Client: My target is a Streptomyces protein with a resolvase/invertase-type recombinase catalytic domain: MTTPPPLAFIYDRNVIQSTQHLDMRLTGCRNYADRHGWVVADQWIDLGDDALEEARPRFGALLEIMRREAPFRPVICLVHNWSRLAHDGGLRSALQTRVALAGGYCATTFDESDERSHAVLVGRGDA

My starting design is a 66-residue minibinder: GFAFAEDISRRPGVEEGFRDRARRLSEKRFRNYADDLHDEGRITRRELRYLKRNFHRIQAYFRARA

Modelled complex:
């Protein structure tokens, strides 16, 4: 019995009109997924004020599909770096937790991930 | 002064939205916005520090000129 290859959900956000750096980051994410044998599902991008808000409607749409796929294969929220989730550490951790609750994990193109970080994923204050 | 804030507010790729966000955002969200502007190469590290250190005065400045 074999599982399908991991499915990568590329996420980014962009607060300015120019897409130059955004396009470079998205290309980097696609190349990273390819090198790891991950199938790219699609890309989800929050723009303008949505990129600064906690709601993040495109991130929410990503999670809906991730939840559907998670029973069948590894599912990964792939970002260029952690700041693409958020600069604020609290918001970043909250978004990582939402991915974990959807059944996946977050990874960056700098070989970082939260796949094995239990405290971040479950958000428990175990003392 | 506010010469840096005015210069930044007119900068290509920043001018759309900067004044509105300076007037409207909480300090936390404005700091995150400034970080994004720096990541995009639109402001220098010195300008980023200026925006973060002076948010309340910058906000008052642009609100007074709204």
């Amino acid at each position: 019995m074999t599982t399908p290859p991991p499915l990568a959900f590329i996420y980014d956000r962009n607060v300015i009109q120019s897409t130059q750096h955004l396009d470079m980051r998205l290309t980097g994410c696609r190349n990273y997924a390819d090198r790891h044998g991950w199938v790219v599902a699609d890309q989800w991008i929050d723009l303008g004020d949505d990129a600064l808000e906690e709601a993040r409607p495109r991130f929410g749409a990503l999670l809906e599909i991730m939840r559907r796929e998670a029973p069948f294969r590894p599912v990964i929220c792939l970002v260029h770096n952690w700041s693409r989730l958020a600069h604020d550490g609290g918001l970043r951790s909250a978004l990582q937790t939402r991915v974990a609750l959807a059944g996946g994990y977050c990874a960056t193109t700098f070989d970082e991930s939260d796949e094995r970080s239990h405290a971040v994923l479950v958000g428990r204050g175990d003392a | 002064g506010f010469a840096f804030a005015e210069d930044i507010s007119r900068r290509p790729g920043v001018e759309e939205g900067f004044r509105d966000r300076a007037r409207r955002l909480s300090e936390k969200r404005f700091r995150n916005y400034a970080d994004d502007l720096h990541d995009e190469g639109r402001i220098t590290r010195r300008e980023l520090r200026y925006l973060k250190r002076n948010f309340h005065r910058i906000q008052a400045y642009f609100r007074a000129r709204a």

Where does it sit?

Consultant: Mainly its third helix lies across a site with a basic patch (target R13, R25 and R84), nonpolar side chains (V15, I16 and L52) and an acidic region (D49, E53, E54 and D88). All the structures and binding effects we discuss are computed, not measured. We compare each mutant with the parent sequence, meaning the best design so far.

Client: Binder R29 forms a salt bridge with target E53 and hydrogen-bonds to the backbone of L52. Is R29F an improvement?

Consultant: No, it's predicted to be on par, so the parent sequence stays. The ring rests against target E53 and E54, while binder R24 picks up a salt bridge with E53, which may offset the loss of the arginine.

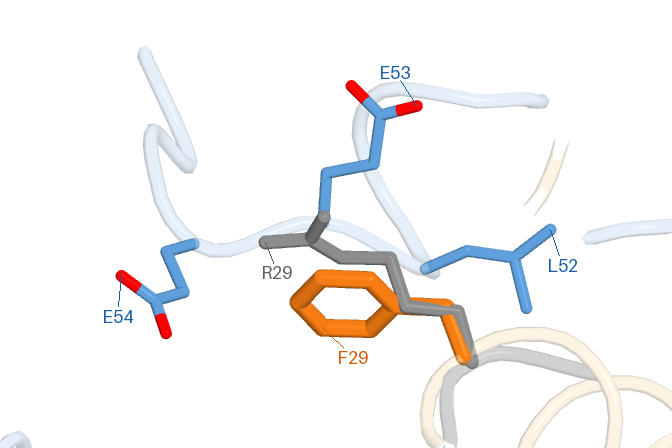
R29F beside target L52, E53 and E54, with the old side chain in gray, the new one in orange and target residues in blue. Throughout, dashed lines are the polar contacts of just the one model drawn; the discussion ignores those that don't recur across predictions.

Client: Binder D36 pairs with target R13 and R84, touches V15 and hydrogen-bonds to H87. I need a binder at least as good as the parent sequence. Does D36N clear that bar?

Consultant: No, it's predicted to fall far short, with no reliable bound arrangement. Asparagine has nearly the same shape but is neutral, which suggests that negative charge matters beside those arginines.

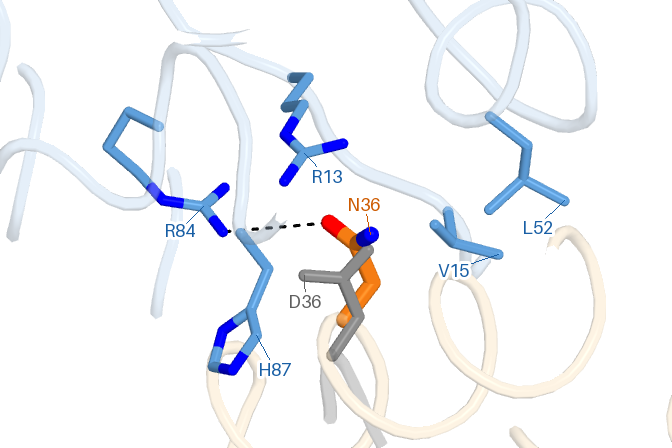
D36N with target R13, V15, R84 and H87.

Client: Binder R21 hydrogen-bonds to the backbone of target V15 and pairs with D49. True or false: R21G would cost some binding.

Consultant: True, predicted binding drops. Glycine makes no lasting contact, and the binder sits differently. The arginine probably helps position the second helix, which glycine may also loosen.

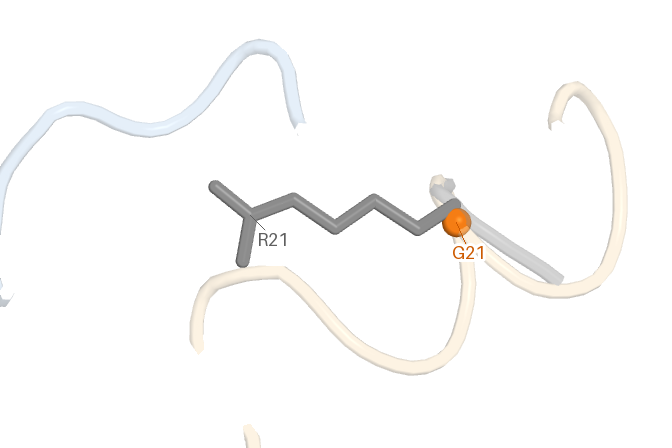
R21G, with the old binder laid onto the new pose.

Client: Binder E16 rests on target Q17, and D36 pairs with target R13 and R84. Does E16Q/D36W improve on the parent sequence?

Consultant: No, it's a large predicted step backward, and the binder's placement becomes uncertain. A bulky, neutral ring at 36 is a plausible cause given D36N, though neither change is isolated here.

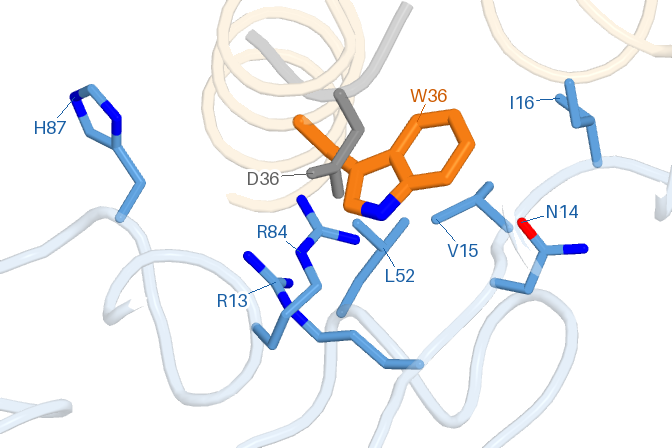
D36W amid target R13, V15, R84 and H87.

Client: E16I/L25N replaces that same contact with target Q17, plus a binder loop leucine that only grazes target L52. Is it at least as good as the parent sequence?

Consultant: No, it's computed to be far worse, and no convincing complex emerges. Those modest contacts don't explain such a drop. The changes might disturb the binder's loops, but I can't separate their effects.

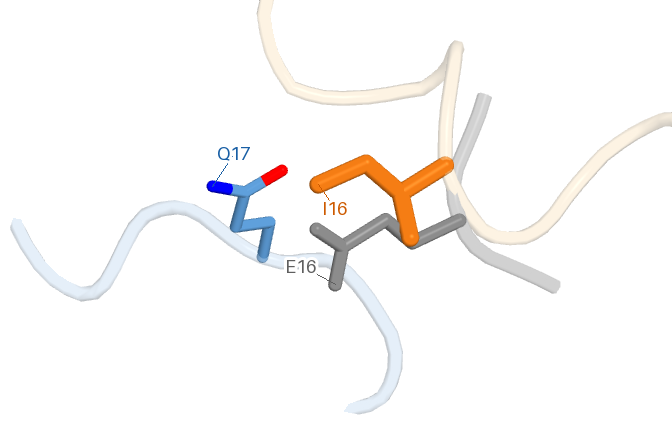
E16I next to target Q17.

Client: Binder N32 only brushes target L52, H87 and D88. True or false: N32R would weaken binding.

Consultant: False; it gains predicted binding, and N32R enters the parent sequence. The arginine lies against target L52, hydrogen-bonds to its backbone and forms salt bridges with E54 and D88. Its length and charge seem to suit this acidic region. Nearby, binder K28 shifts toward target E54, binder R29 gives up its backbone bond to L52, and binder D39 gains a hydrogen bond to target S83.

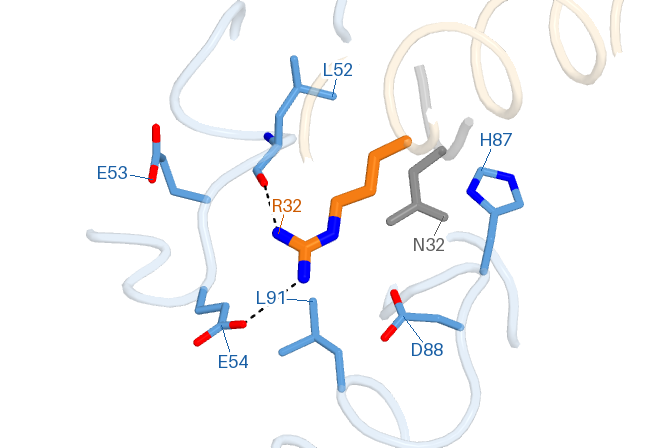
N32R with target L52, E54, H87 and D88.

Client: In this new parent sequence, binder D36 still pairs with target R13 and R84 and touches V15. Is D36H an improvement?

Consultant: No, the prediction is much worse, leaving no trustworthy pose. Histidine is larger and mostly neutral, so it probably can't satisfy the arginines as aspartate does.

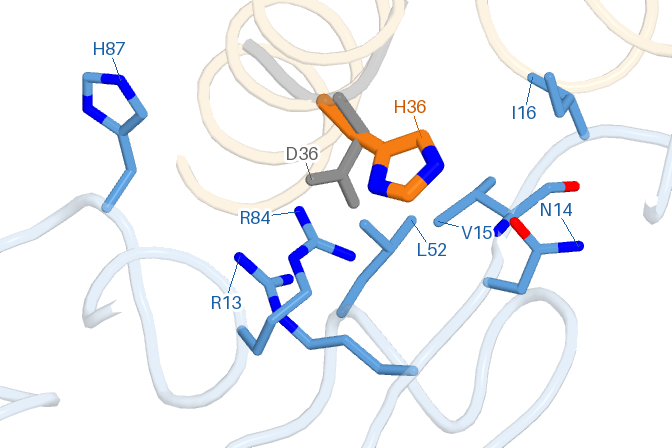
D36H among target R13, V15, R84 and H87.

Client: Binder R21 holds target D49 and the V15 backbone, while binder D39 pairs with target R84 and hydrogen-bonds to S83 and H87. Does R21N/D39S at least match the parent sequence?

Consultant: No, it's expected to fall well short, and where it would sit is unclear. Shorter, neutral side chains presumably sacrifice the salt bridges at both positions, though each one's share is unknown.

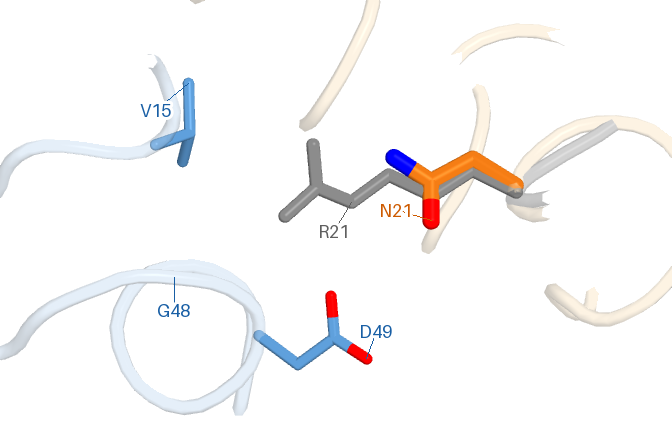
R21N near target V15, G48 and D49, with the mutant laid onto the earlier design's pose.

Client: Binder D36 and D39 share target R84, and D36 also pairs with R13. True or false: D36Y/D39W would cost binding.

Consultant: True, much of the modelled binding is lost, along with any dependable pose. Together these changes put large rings in place of acids, likely crowding the basic patch and leaving its charge unpaired.

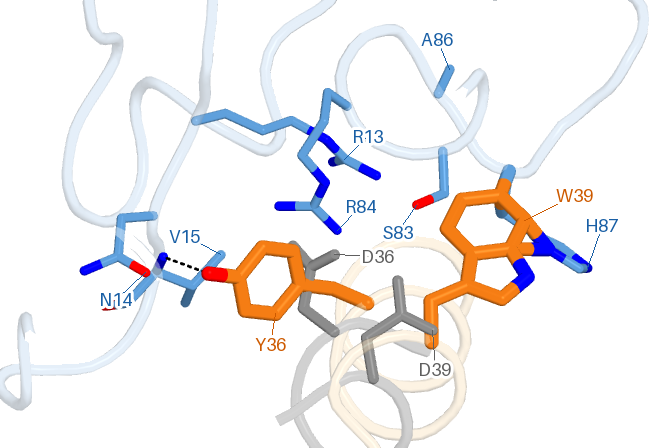
D36Y/D39W with target R13, V15, S83, R84 and H87.

Client: Binder R29 now lies against target E53 and forms a salt bridge with it. Does R29H do better?

Consultant: No, it's predicted to be about level, so R29 stays. Histidine only skims target L52, E53 and E54, suggesting that this salt bridge adds little.

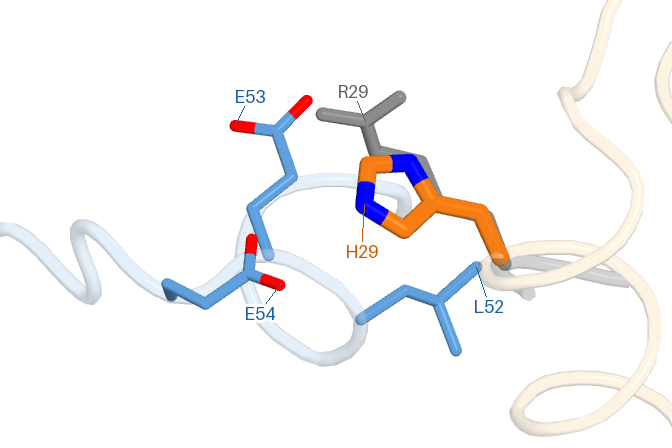
R29H beside target L52, E53 and E54.

Client: Binder R32 engages target L52, including its backbone, along with E54 and D88. Does R32V meet the standard of the parent sequence?

Consultant: No, its predicted binding falls short. Valine still touches target L52, as binder L25 and R29 now do, but the arginine's polar contacts disappear. So do the hydrogen bonds from binder D39 to target H87 and from binder E40 to target H21. Nonpolar contact alone seems a poor substitute here.

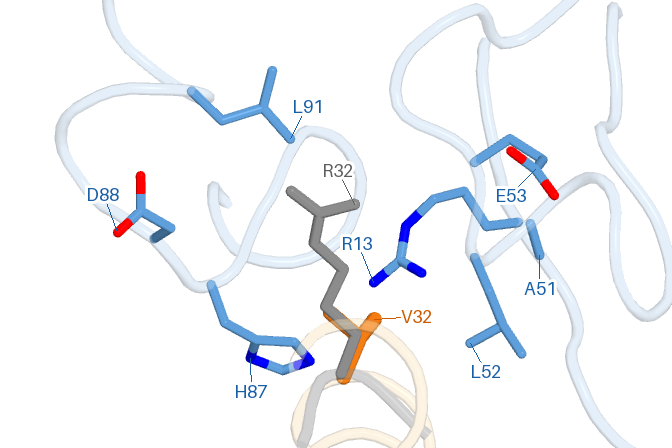
R32V near target L52, E53, H87 and D88.

Client: Binder A22 has no consistent target contact. Binder E40 touches target I16, hydrogen-bonds to H21 and pairs with R25. True or false: A22V/E40Y would sacrifice binding.

Consultant: True, and the computed loss is large. Valine also makes no consistent contact. Tyrosine touches target I16 and hydrogen-bonds to N14, R84 and the R13 backbone. Those bonds may not replace the links to target R25 and H21, although valine could also be unsettling the binder's second helix.

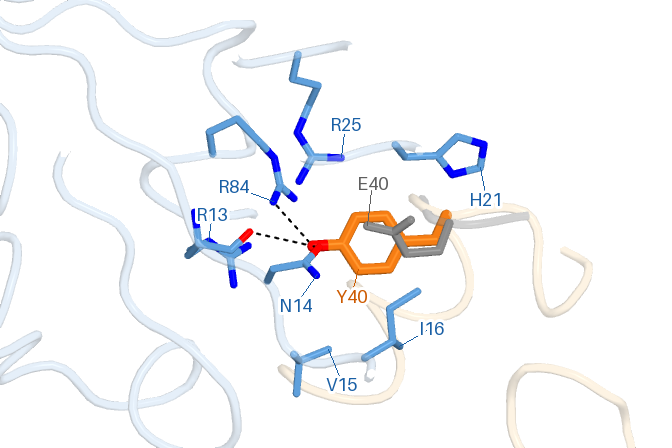
E40Y with target R13, N14, I16, H21, R25 and R84.

Client: Back to binder R29 and its salt bridge with target E53. Is R29L an improvement?

Consultant: Yes, a predicted improvement, and it joins the parent sequence. Leucine nestles against target L52 and E53. Since phenylalanine and histidine only match their parent sequences, the benefit probably comes from leucine's particular fit against L52.

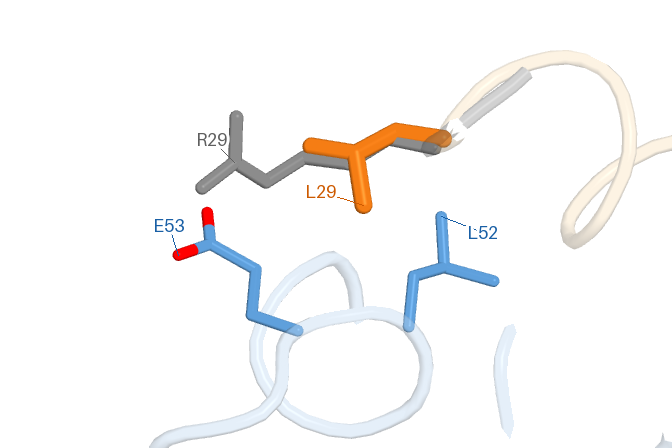
R29L beside target L52 and E53.

Client: Binder R24 pairs with target D49, and binder E40 contacts target I16, H21 and R25. Does R24N/E40S hold up against the parent sequence?

Consultant: No, it's predicted to be far weaker, with no well-defined placement. Removing charge partners for both target D49 and R25 is a likely reason, but neither change can be blamed alone.

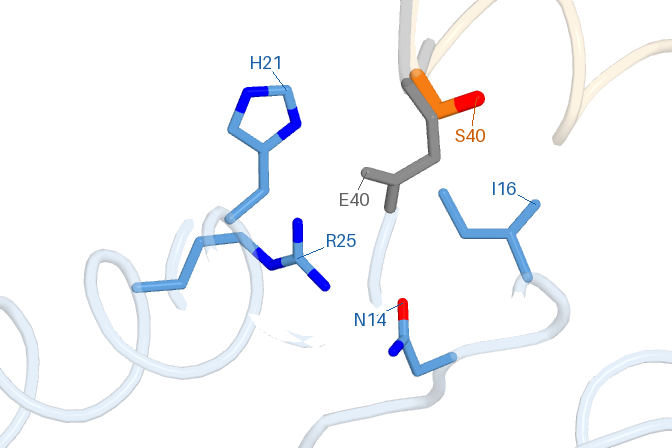
E40S near target N14, I16, H21 and R25.

Client: Binder Y33 lies across target V15 and L52. True or false: Y33V would give up some binding.

Consultant: True, predicted binding falls sharply. Valine keeps target L52 but misses V15. Binder K28 and R32 also lose their salt bridges to target E54, and R32 its bridge to D88. The large ring appears both to cover the nonpolar patch and to help position its neighbours.

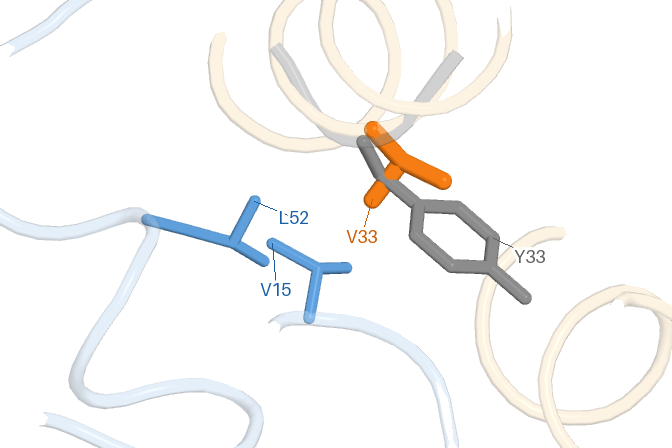
Y33V with target V15 and L52.

Client: Binder D39 pairs with target R84 and hydrogen-bonds to H87, while binder R42, in a loop, hardly reaches target I16 and S18. Does D39E/R42L beat the parent sequence?

Consultant: Yes, it's modelled to bind better, and both changes carry forward. The longer glutamate keeps the bridge to target R84, rests on H87 and hydrogen-bonds to N81 and S83. Leucine settles against target I16. Extra reach, added nonpolar contact or both could explain the gain.

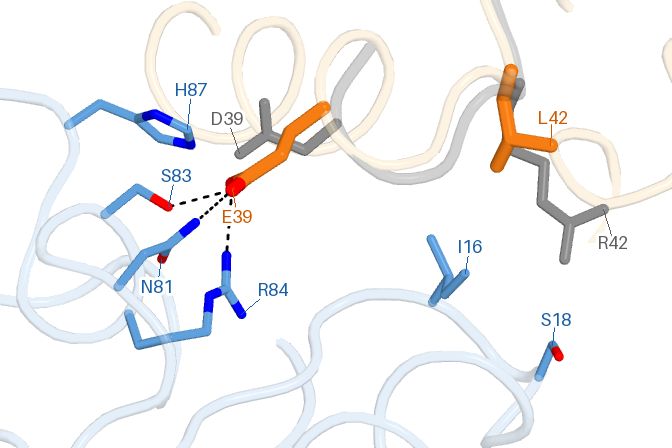
D39E/R42L with target I16, S18, N81, S83, R84 and H87.

Client: Binder K28 forms a salt bridge with target E54. I need something no worse than the parent sequence. Does K28E qualify?

Consultant: Yes, it's predicted to be about equal, though without a gain K28 stays. The glutamate sits near the like charge of target E54. The contacts don't explain that tolerance; perhaps water screens the charges.

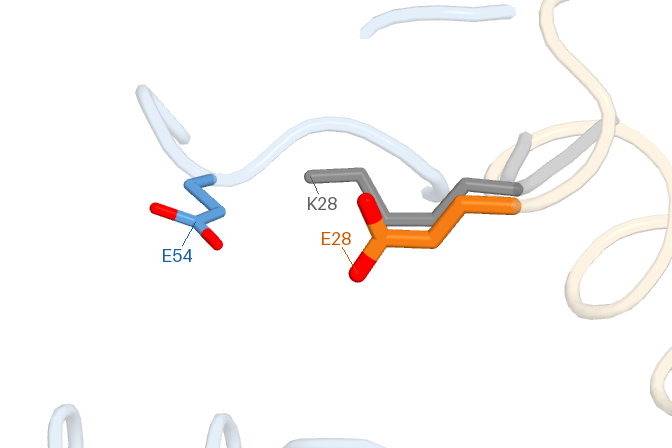
K28E next to target E54.

Client: Which design ranks best overall?

Consultant: The one carrying R29L/N32R/D39E/R42L: GFAFAEDISRRPGVEEGFRDRARRLSEKLFRRYADDLHEEGLITRRELRYLKRNFHRIQAYFRARA

It is predicted to bind far better than the starting design, and its interface is modelled with confidence.

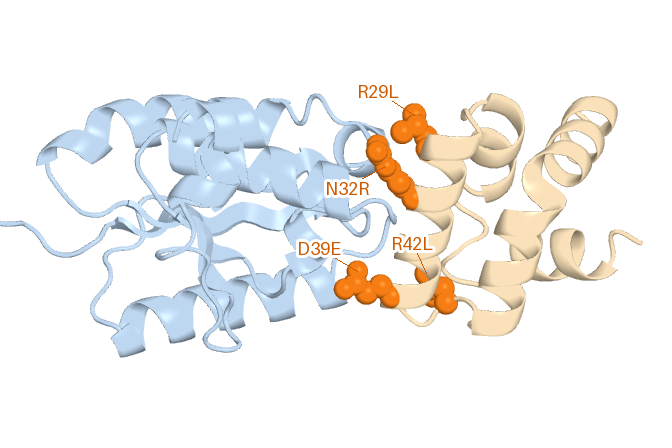
The whole final complex, with the target in pale blue, the binder in pale orange and the R29L/N32R/D39E/R42L side chains as orange spheres.

Client: So what does this target want from a binder?

Consultant: The predictions favor a helix that presents acids to the basic patch: aspartate at binder 36 for target R13 and R84, glutamate at 39 for target R84, N81 and S83, and glutamate at 40 for target R25 and H21. They also favor arginines that reach both an acid and the backbone, with binder R21 on target D49 and V15, and binder R32 on target E54 and L52.

For the nonpolar surface, they favor tyrosine at binder 33 over target V15 and L52, leucine at 29 against target L52, and leucine at 42 against target I16. Support for binder positions 39, 40 and 42, and for R24 beside target D49, comes only from paired changes.

They argue against neutral or bulky replacements for binder D36, and against shrinking R21, R32 or Y33. Salt bridges from binder positions 28 and 29 appear dispensable.